# Side-chain swaps in an antibody Fv against phenylalanine--tRNA ligase

The target is phenylalanine--tRNA ligase from flowering plants (Mesangiospermae), possibly a single domain of it: MLGFLVCMFGLQSLSLQFPQCYKDMSFWISDSFTENNLCEVVRGIAGDLAEEVRLIDNFTDKKGMTSHCYRIAYRSMERSLTNNEINQLQESVRETVQTKLNVVLR

The starting binder is an antibody Fv with chains VH and VL: VH: QVQLVQSGAEVKKPGASVKVSCKASGYTFGTYSIHWVRQAPGQGLEWMGYILPRIGYASYHQNFKDRVTMTRDTSISTAYMELSRLRSDDTAVYYCARYRIIDGVPHGFDIWGQGTTVTVSS VL: DIVMSQSPSSLSASVGDRVTITCKSSQSLYDSQYNKNKLAWYQQKPGKSPKLLIYWASTLESGVPDRFSGSGSGTDFTLTISSLQPEDFATYYCQQYYKGKTFGQGTKLEIK

Predicted starting complex, target first:
Amino acid sequence: MLGFLVCMFGLQSLSLQFPQCYKDMSFWISDSFTENNLCEVVRGIAGDLAEEVRLIDNFTDKKGMTSHCYRIAYRSMERSLTNNEINQLQESVRETVQTKLNVVLR
Amino acid sequence: QVQLVQSGAEVKKPGASVKVSCKASGYTFGTYSIHWVRQAPGQGLEWMGYILPRIGYASYHQNFKDRVTMTRDTSISTAYMELSRLRSDDTAVYYCARYRIIDGVPHGFDIWGQGTTVTVSS
Amino acid sequence: DIVMSQSPSSLSASVGDRVTITCKSSQSLYDSQYNKNKLAWYQQKPGKSPKLLIYWASTLESGVPDRFSGSGSGTDFTLTISSLQPEDFATYYCQQYYKGKTFGQGTKLEIK
């Protein structure tokens, strides 16, 4: 399975009480990178605040390096998330992906 | 005025645990991660890990992963670092520091606590 | 961990001197999403906590005198004090925040 665990199976509801917030993250992958491990990192940090992780871009540059871009959808079922709260979560995810999944952010 | 105020100095015996507090004021406690950094006497700075105060997620440097626990109490805007199975080389000043992120862009550690001296001796 | 190597480990200088401290990282600190190098400089006086001087390698923190400046990119960085003042006697640390957090070993600046 090369997809995402929690949110790869369906579309998000558009009628929820609190807005969904998207943040994108791009990095150069390595041979050891798996999307399953990415989803474990996102779930481990954000818990139920992460609804979905989607691959939205995949390209290989002229040097043969492969880059993936992932979109993370955040939402609280209890209240609206502020930009500062989302930025904190996203930066923690970015740092953890670098350290645990041995990727290079772009 | 934004500040981080830490608990007072501690003297511990080898094998004990210490729990250092870090109370935030002047900003919304959940906005930024709180990191812990220590400095042994005459030595440089050693990063230990961080906590995301809103959700309680903590991440630890590998050297401390099996001995450190970082927690918080949002009702009193306070972060905690507990280090167990203390040994003499854990003698250090322990700092908490705020990791400033503006519009998603990190700006480094902009506010530091005053430090808490922990002495481990028999 | 990204290793941060500072040099010199200590130096002595006179008031009014131009002082340069270098910092090298074992990996590039450039974050292309923000077009920024994730490198900070801190000042620490004896018995005090560190104070942020510079972030993004070259951006001066609010309230820091403009005699302090930072330069460099990728793996090679420099802190410069253009005209040394008596209150600049301290230890200076570089710190990467690109991948984890790692400090240089410090540079102790003594005034002659």

The site centres on a target helix running from about N84 to T99. The VH loops meet target N84, E85, Q88, L89, E91 and S92, and reach across to G44, I45, L49 and R79. The VL loops meet target E91, R94, E95, Q98 and T99, along with the terminal R106.

Every verdict on binding here comes from evaluating the interfaces of predicted structures, so structures and outcomes alike are computed, not measured. Binder residues carry a VH or VL label, and numbering runs sequentially along each chain instead of following an antibody scheme. Each candidate is made from the best design so far and compared with it.

## The VH loops around the target helix

Q: Is the VH Y57->V candidate predicted to bind more strongly than the starting design?

A: No, far more weakly. VH Y57, in CDR-H2, rests against target G44 and I45. With valine, the model cannot place the binder with confidence, so there are no new contacts to describe. Glycine leaves its backbone exposed, offering a surface that suits a flat ring, and a short, branched valine probably cannot cover it. The tyrosine stays.

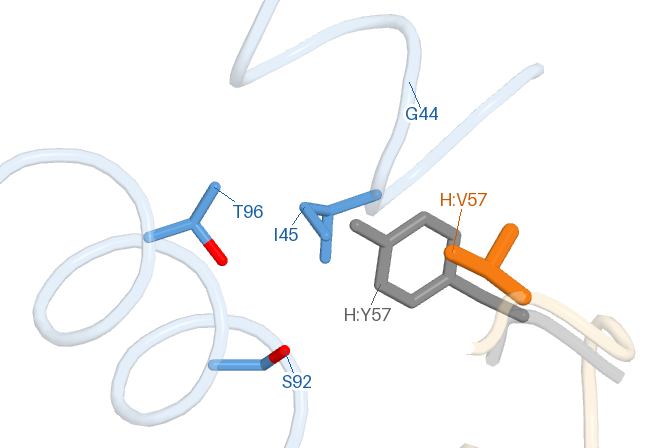
VH Y57->V is shown near target G44, I45, S92 and T96, with the old side chain in gray, the new one in orange and target residues in blue. Throughout, dashed lines are the polar contacts of just the one model drawn; the text goes by what most predictions agree on, which may be fewer bonds.

Q: If VH Y32->K goes into the binder, is the modelled complex more or less stable?

A: Much less stable. VH Y32, in CDR-H1, only grazes target Q88, yet the lysine candidate has no reliable bound arrangement. So light a contact does not explain the loss. The ring may support the shape of its own loop in a way that a flexible, charged side chain cannot.

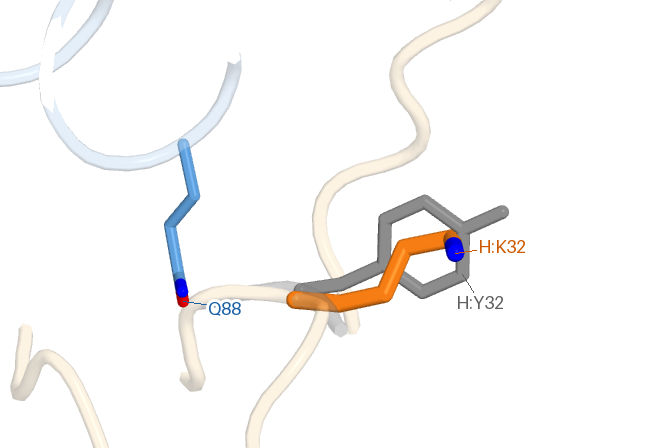
VH Y32->K is shown beside target Q88, with the candidate laid onto the earlier design's pose.

Q: After VH I101->T, does predicted binding to the target go down?

A: Yes, it goes down sharply. VH I101, in CDR-H3, lies against target E91, and with threonine the binder's position becomes uncertain. Although glutamate ends in a charge, its stem offers nonpolar surface for packing. Threonine branches like isoleucine but is smaller and more polar, so it plausibly covers that stem less well.

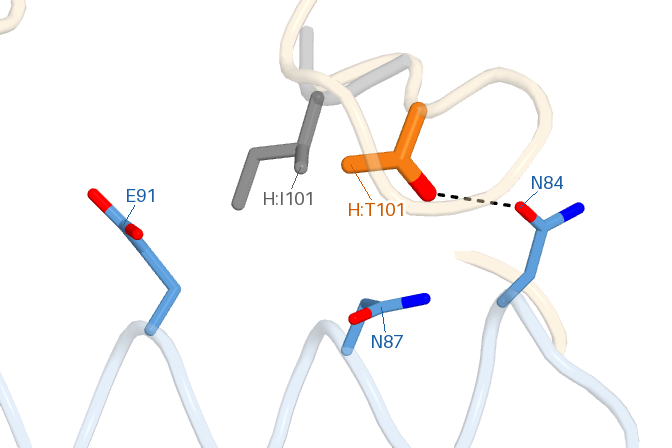
VH I101->T is shown with target N84, N87 and E91.

Q: Does VH Y99->N make the computed association less stable?

A: Yes, far less stable. VH Y99, also in CDR-H3, makes only glancing contact with target E91 and E95. The asparagine candidate yields no trustworthy complex. The tyrosine may fill space that keeps the surrounding loops in position, though the contacts alone do not show this. The starting design remains the best design so far.

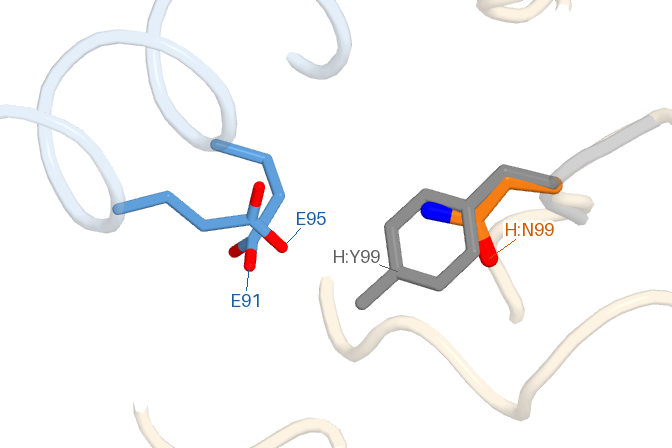
VH Y99->N is shown with target E91 and E95, with the candidate superimposed on the earlier design's pose.

## CDR-L1 beside target R94

Q: How does VL Y34->D fare in the predictions, compared with the best design so far?

A: It fares better. Both the old tyrosine and the new aspartate merely brush target R94. Elsewhere, VL Q33 gains packing against that arginine, while VH L52 loses its packing with target Q88 and S92, and VL K38 loses its salt bridge to target E91.

The aspartate makes no salt bridge of its own, but opposite charges attract over a distance, so a more negative loop may suit target R94. This swap is carried forward.

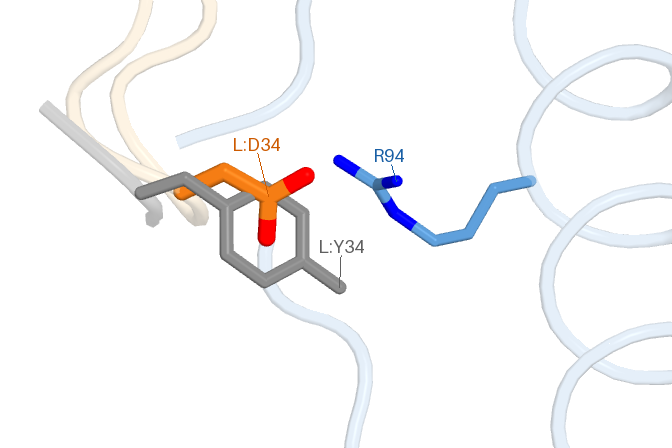
VL Y34->D is shown beside target R94.

## CDR-H2 and the tip of CDR-H3

Q: With VL D34 in place, is VH Y57->V a gain or a loss for predicted binding?

A: A large loss. The swap again removes the ring that lies on target G44 and I45, and again no dependable placement emerges. The improvement in VL does not appear to make up for what this part of VH provides.

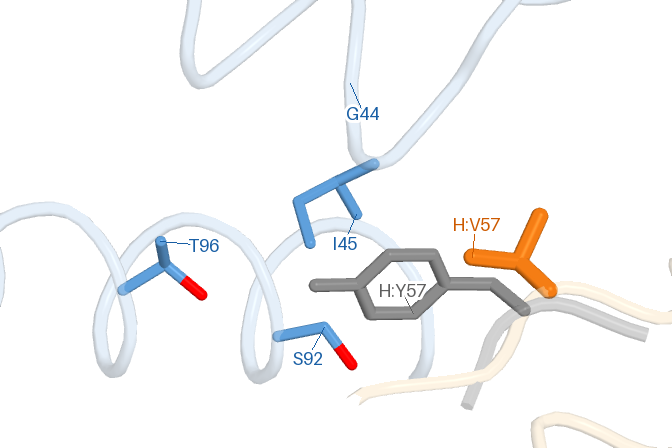
VH Y57->V is shown with target G44, I45, S92 and T96.

Q: Is the VH Y57->N candidate expected to be a stronger binder than the best design so far?

A: No, a far weaker one. Asparagine trades the tyrosine's packing for hydrogen bonds to the backbone of target G44 and I45, and VH I55 picks up packing with target L49. New hydrogen bonds need not be a net benefit, because the polar groups must first give up their bonds to water. Here they seem a poor substitute for the broad face of a ring.

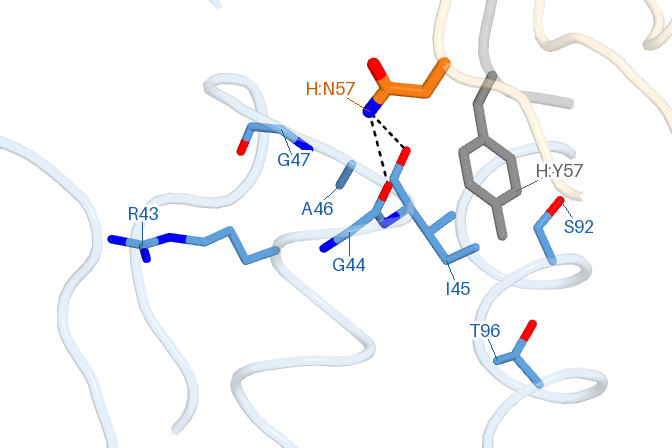
VH Y57->N is shown with the target stretch from R43 to G47, plus S92 and T96.

Q: If VH G104->I goes into the binder, is the predicted complex more or less stable?

A: Much less stable. VH G104, in CDR-H3, sits just within reach of target N87, and the isoleucine candidate cannot be positioned reliably. Glycine fits tight spaces and allows backbone turns that other residues resist. A bulky, branched replacement might crowd the target or strain the loop, and the contacts cannot tell these possibilities apart.

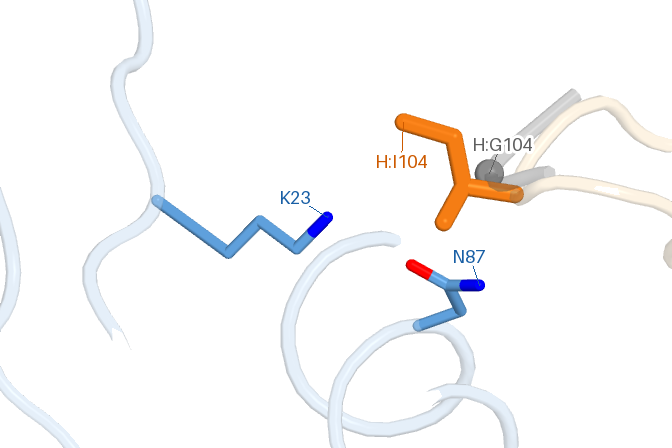
VH G104->I is shown near target K23 and N87, with the candidate laid onto the earlier design's pose.

Q: After VH Y57->D, does modelled binding fall?

A: Yes, steeply. The ring that covers target G44 and I45 is gone, and the model reaches no convincing complex. Aspartate adds a charge that would be costly to bury, but valine and asparagine also fare badly without one. The simplest inference for all three is that this position needs the tyrosine's reach and flat surface.

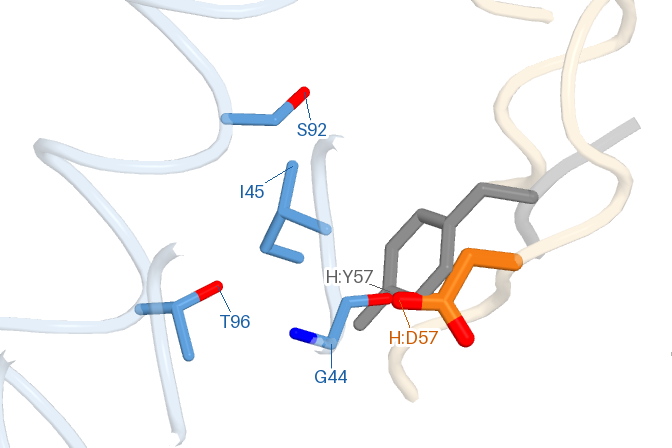
VH Y57->D is shown with target G44, I45, S92 and T96.

## The VL loops near the target's C-terminus

Q: Does VL Q33->L make the predicted association less stable?

A: Yes, by a wide margin. VL Q33, in CDR-L1, both hydrogen-bonds to target R94 and lies against it. With leucine, the binding geometry is left in doubt. Leucine has comparable bulk but no side-chain oxygen to accept a hydrogen bond from arginine, which suggests that packing alone is not enough here.

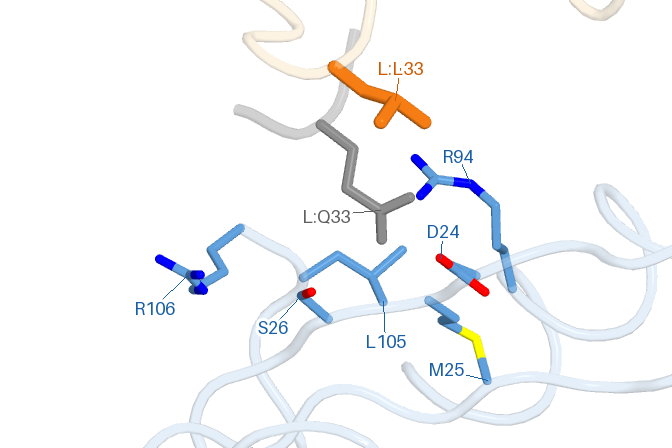
VL Q33->L is shown with target D24, M25, S26, R94, L105 and R106.

Q: How is VL Y98->F predicted to fare against the target, compared with the best design so far?

A: It fares worse. VL Y98, in CDR-L3, hydrogen-bonds through its backbone to target Q98, whereas phenylalanine only skims that residue. The swap removes just the ring's hydroxyl, which is not the group making the bond. The effect is therefore probably indirect, perhaps a small shift in how the loop sits.

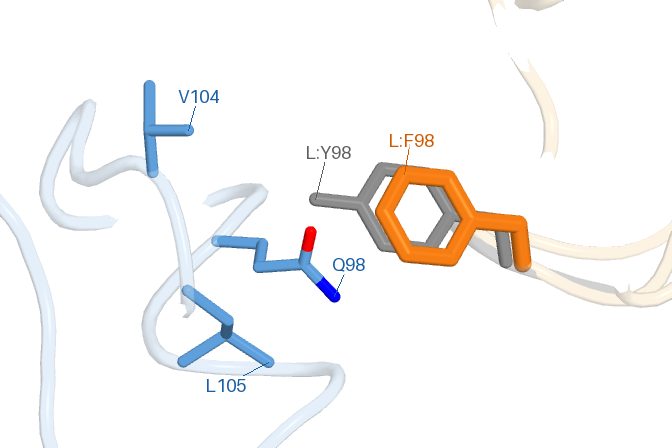
VL Y98->F is shown with target Q98, V104 and L105.

Q: Would VL Q33->K be a gain or a loss for computed binding?

A: A heavy loss. Glutamine's hydrogen bond and packing with target R94 give way to a complex too uncertain to interpret. Lysine cannot accept that bond, and it brings a positive charge toward the arginine. Taken together with leucine, it points to a need for a hydrogen-bond acceptor, with repulsion as a possible extra cost.

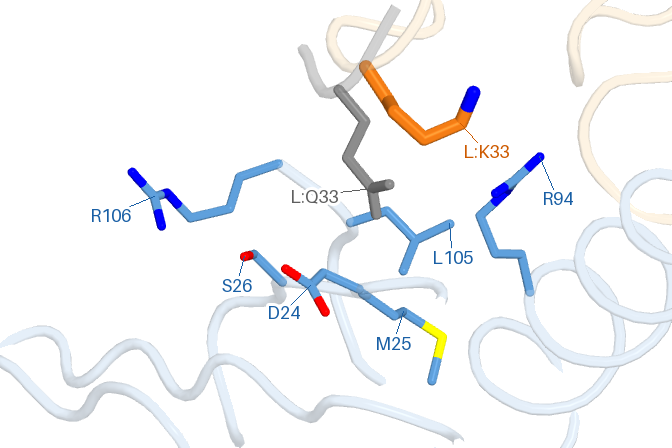
VL Q33->K is shown with target D24, M25, S26, R94, L105 and R106.

Q: Is the VL S32->L candidate modelled as a stronger binder than the best design so far?

A: No, about equivalent. VL S32, in CDR-L1, lightly touches target L105 and R106, and leucine makes fuller contact with R106. Elsewhere, VH L52 regains packing with target S92, while VL Y98 loses its backbone hydrogen bond to target Q98. These gains and losses may roughly cancel, and the serine is kept.

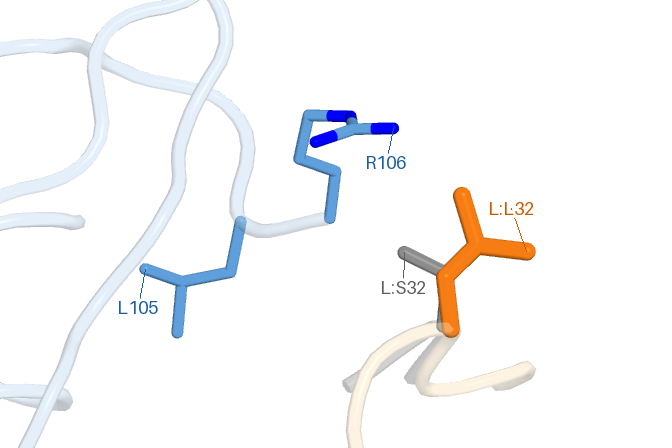
VL S32->L is shown beside target L105 and R106.

## The VH loops at the start of the target helix

Q: With VH D103->S in the binder, is the complex expected to be more or less stable?

A: Much less stable. Aspartate and serine at this CDR-H3 position both make only marginal contact with target N87, so the contacts do not account for the result. The aspartate might help through longer-range charge effects or by holding the loop in shape.

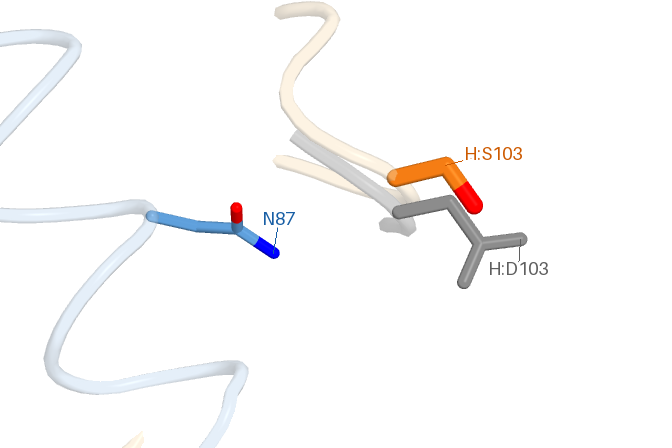
VH D103->S is shown beside target N87.

## CDR-L1 at the rim of the site

Q: After VL D34->A, does predicted binding go down?

A: Yes, a long way. VL D34 has only a faint contact with target R94, yet alanine leaves the model without a credible placement. Aspartate thus ranks above both the large tyrosine and the small alanine. That suggests its benefit comes from the carboxylate near the arginine more than from simply removing a bulky ring. VL D34 stays.

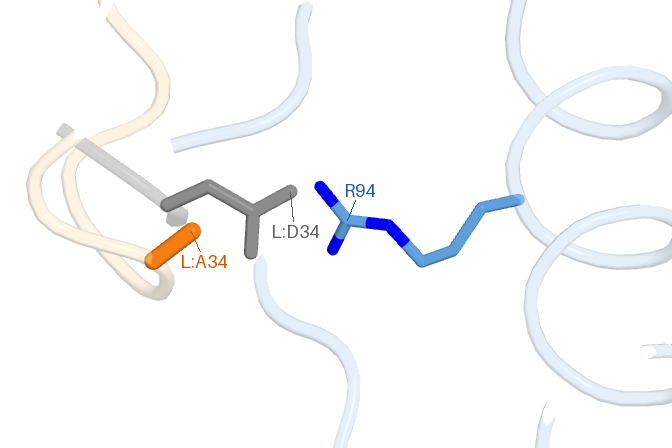
VL D34->A is shown beside target R94.

## CDR-H1 and CDR-H2 around target Q88

Q: Does VH T31->D make the modelled association less stable?

A: No, it becomes more stable. VH T31, in CDR-H1, rests against target N84 and hydrogen-bonds through its backbone to target Q88. Aspartate keeps both interactions and adds a hydrogen bond to N84, whose amide is a natural donor for a carboxylate.

The surroundings adjust too. Target Q88 gains a hydrogen bond with VH S33, packing with VH L52 and a bond to the backbone of VH Y99, but loses its bond to the backbone of VH G30. VH Y57 loses its packing with target G44, and VL Y98 loses its backbone bond to target Q98. The new bond to target N84 is a plausible cause of the gain, though these shifts may contribute. The swap is carried forward alongside VL D34.

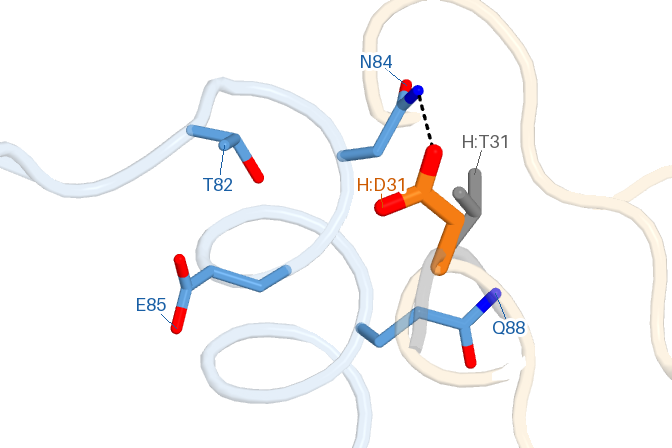
VH T31->D is shown with target T82, N84, E85 and Q88.

Q: How does VH R54->F compare with the best design so far in predicted binding?

A: It fares better. VH R54, in CDR-H2, lies against target R79 and E85, while phenylalanine settles among target L49, E85, Q88 and L89. The ring probably suits the nonpolar patch formed by those leucines, and removing a positive charge near target R79 may also help.

Elsewhere, VH G30 recovers its backbone bond to target Q88, VH Y57 again covers target G44, and VL S32 gains a hydrogen bond to the backbone of target R106. The bonds to target Q88 just gained by VH S33 and VH Y99 disappear, as does the packing of VH L52 with target L89. The swap is kept.

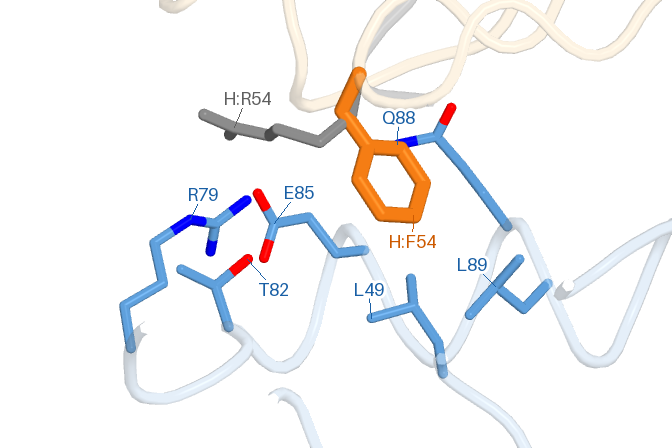
VH R54->F is shown with target L49, R79, T82, E85, Q88 and L89.

## The whole interface

The best design overall carries VH T31->D + VH R54->F + VL Y34->D. It ranks far above the starting design in predicted binding, and its interface is modelled with confidence.

Its sequence is: VH: QVQLVQSGAEVKKPGASVKVSCKASGYTFGDYSIHWVRQAPGQGLEWMGYILPFIGYASYHQNFKDRVTMTRDTSISTAYMELSRLRSDDTAVYYCARYRIIDGVPHGFDIWGQGTTVTVSS VL: DIVMSQSPSSLSASVGDRVTITCKSSQSLYDSQDNKNKLAWYQQKPGKSPKLLIYWASTLESGVPDRFSGSGSGTDFTLTISSLQPEDFATYYCQQYYKGKTFGQGTKLEIK

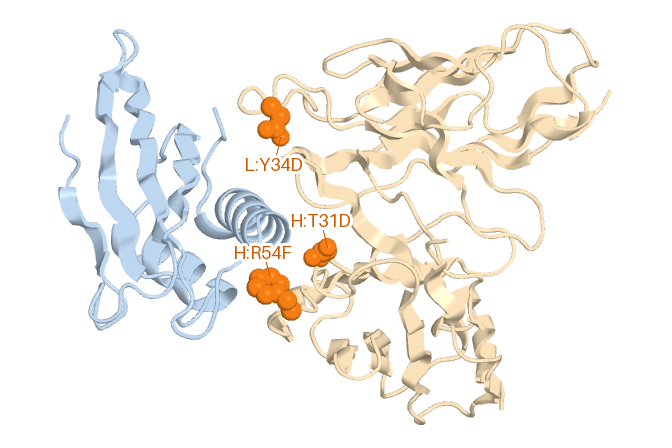
The whole final complex is shown with the target in pale blue, the binder in pale orange and the side chains that differ from the start as orange spheres.

On the VH side, the predictions favor aromatic rings on the target's nonpolar patches: VH F54 against target L49 and L89, and VH Y57 over target G44 and I45. Along the helix they favor a hydrogen-bond acceptor, VH D31, at target N84 and a nonpolar side chain, VH I101, against target E91. The modelled interface also retains CDR-H1 backbone bonds to target Q88 and a hydrogen bond between VH Y50 and target S92.

On the VL side, they favor acidic and hydrogen-bond-accepting groups around target R94, with VL D31 forming a salt bridge, VL Q33 a hydrogen bond and VL D34 adding nearby negative charge. VL K101 pairs with target E95, though no swap tests it, and VL position 32 accepts serine or leucine about equally.

The predictions argue against short side chains in place of VH Y57, leucine or lysine in place of VL Q33, and removing the carboxylate of VL D34 or the hydroxyl of VL Y98. They also favor keeping VH Y32, VH Y99, VH D103 and VH G104. These residues hardly meet the target, yet the swap tried at each sharply lowers predicted binding, so light contact alone is no reason to treat a position as free to change.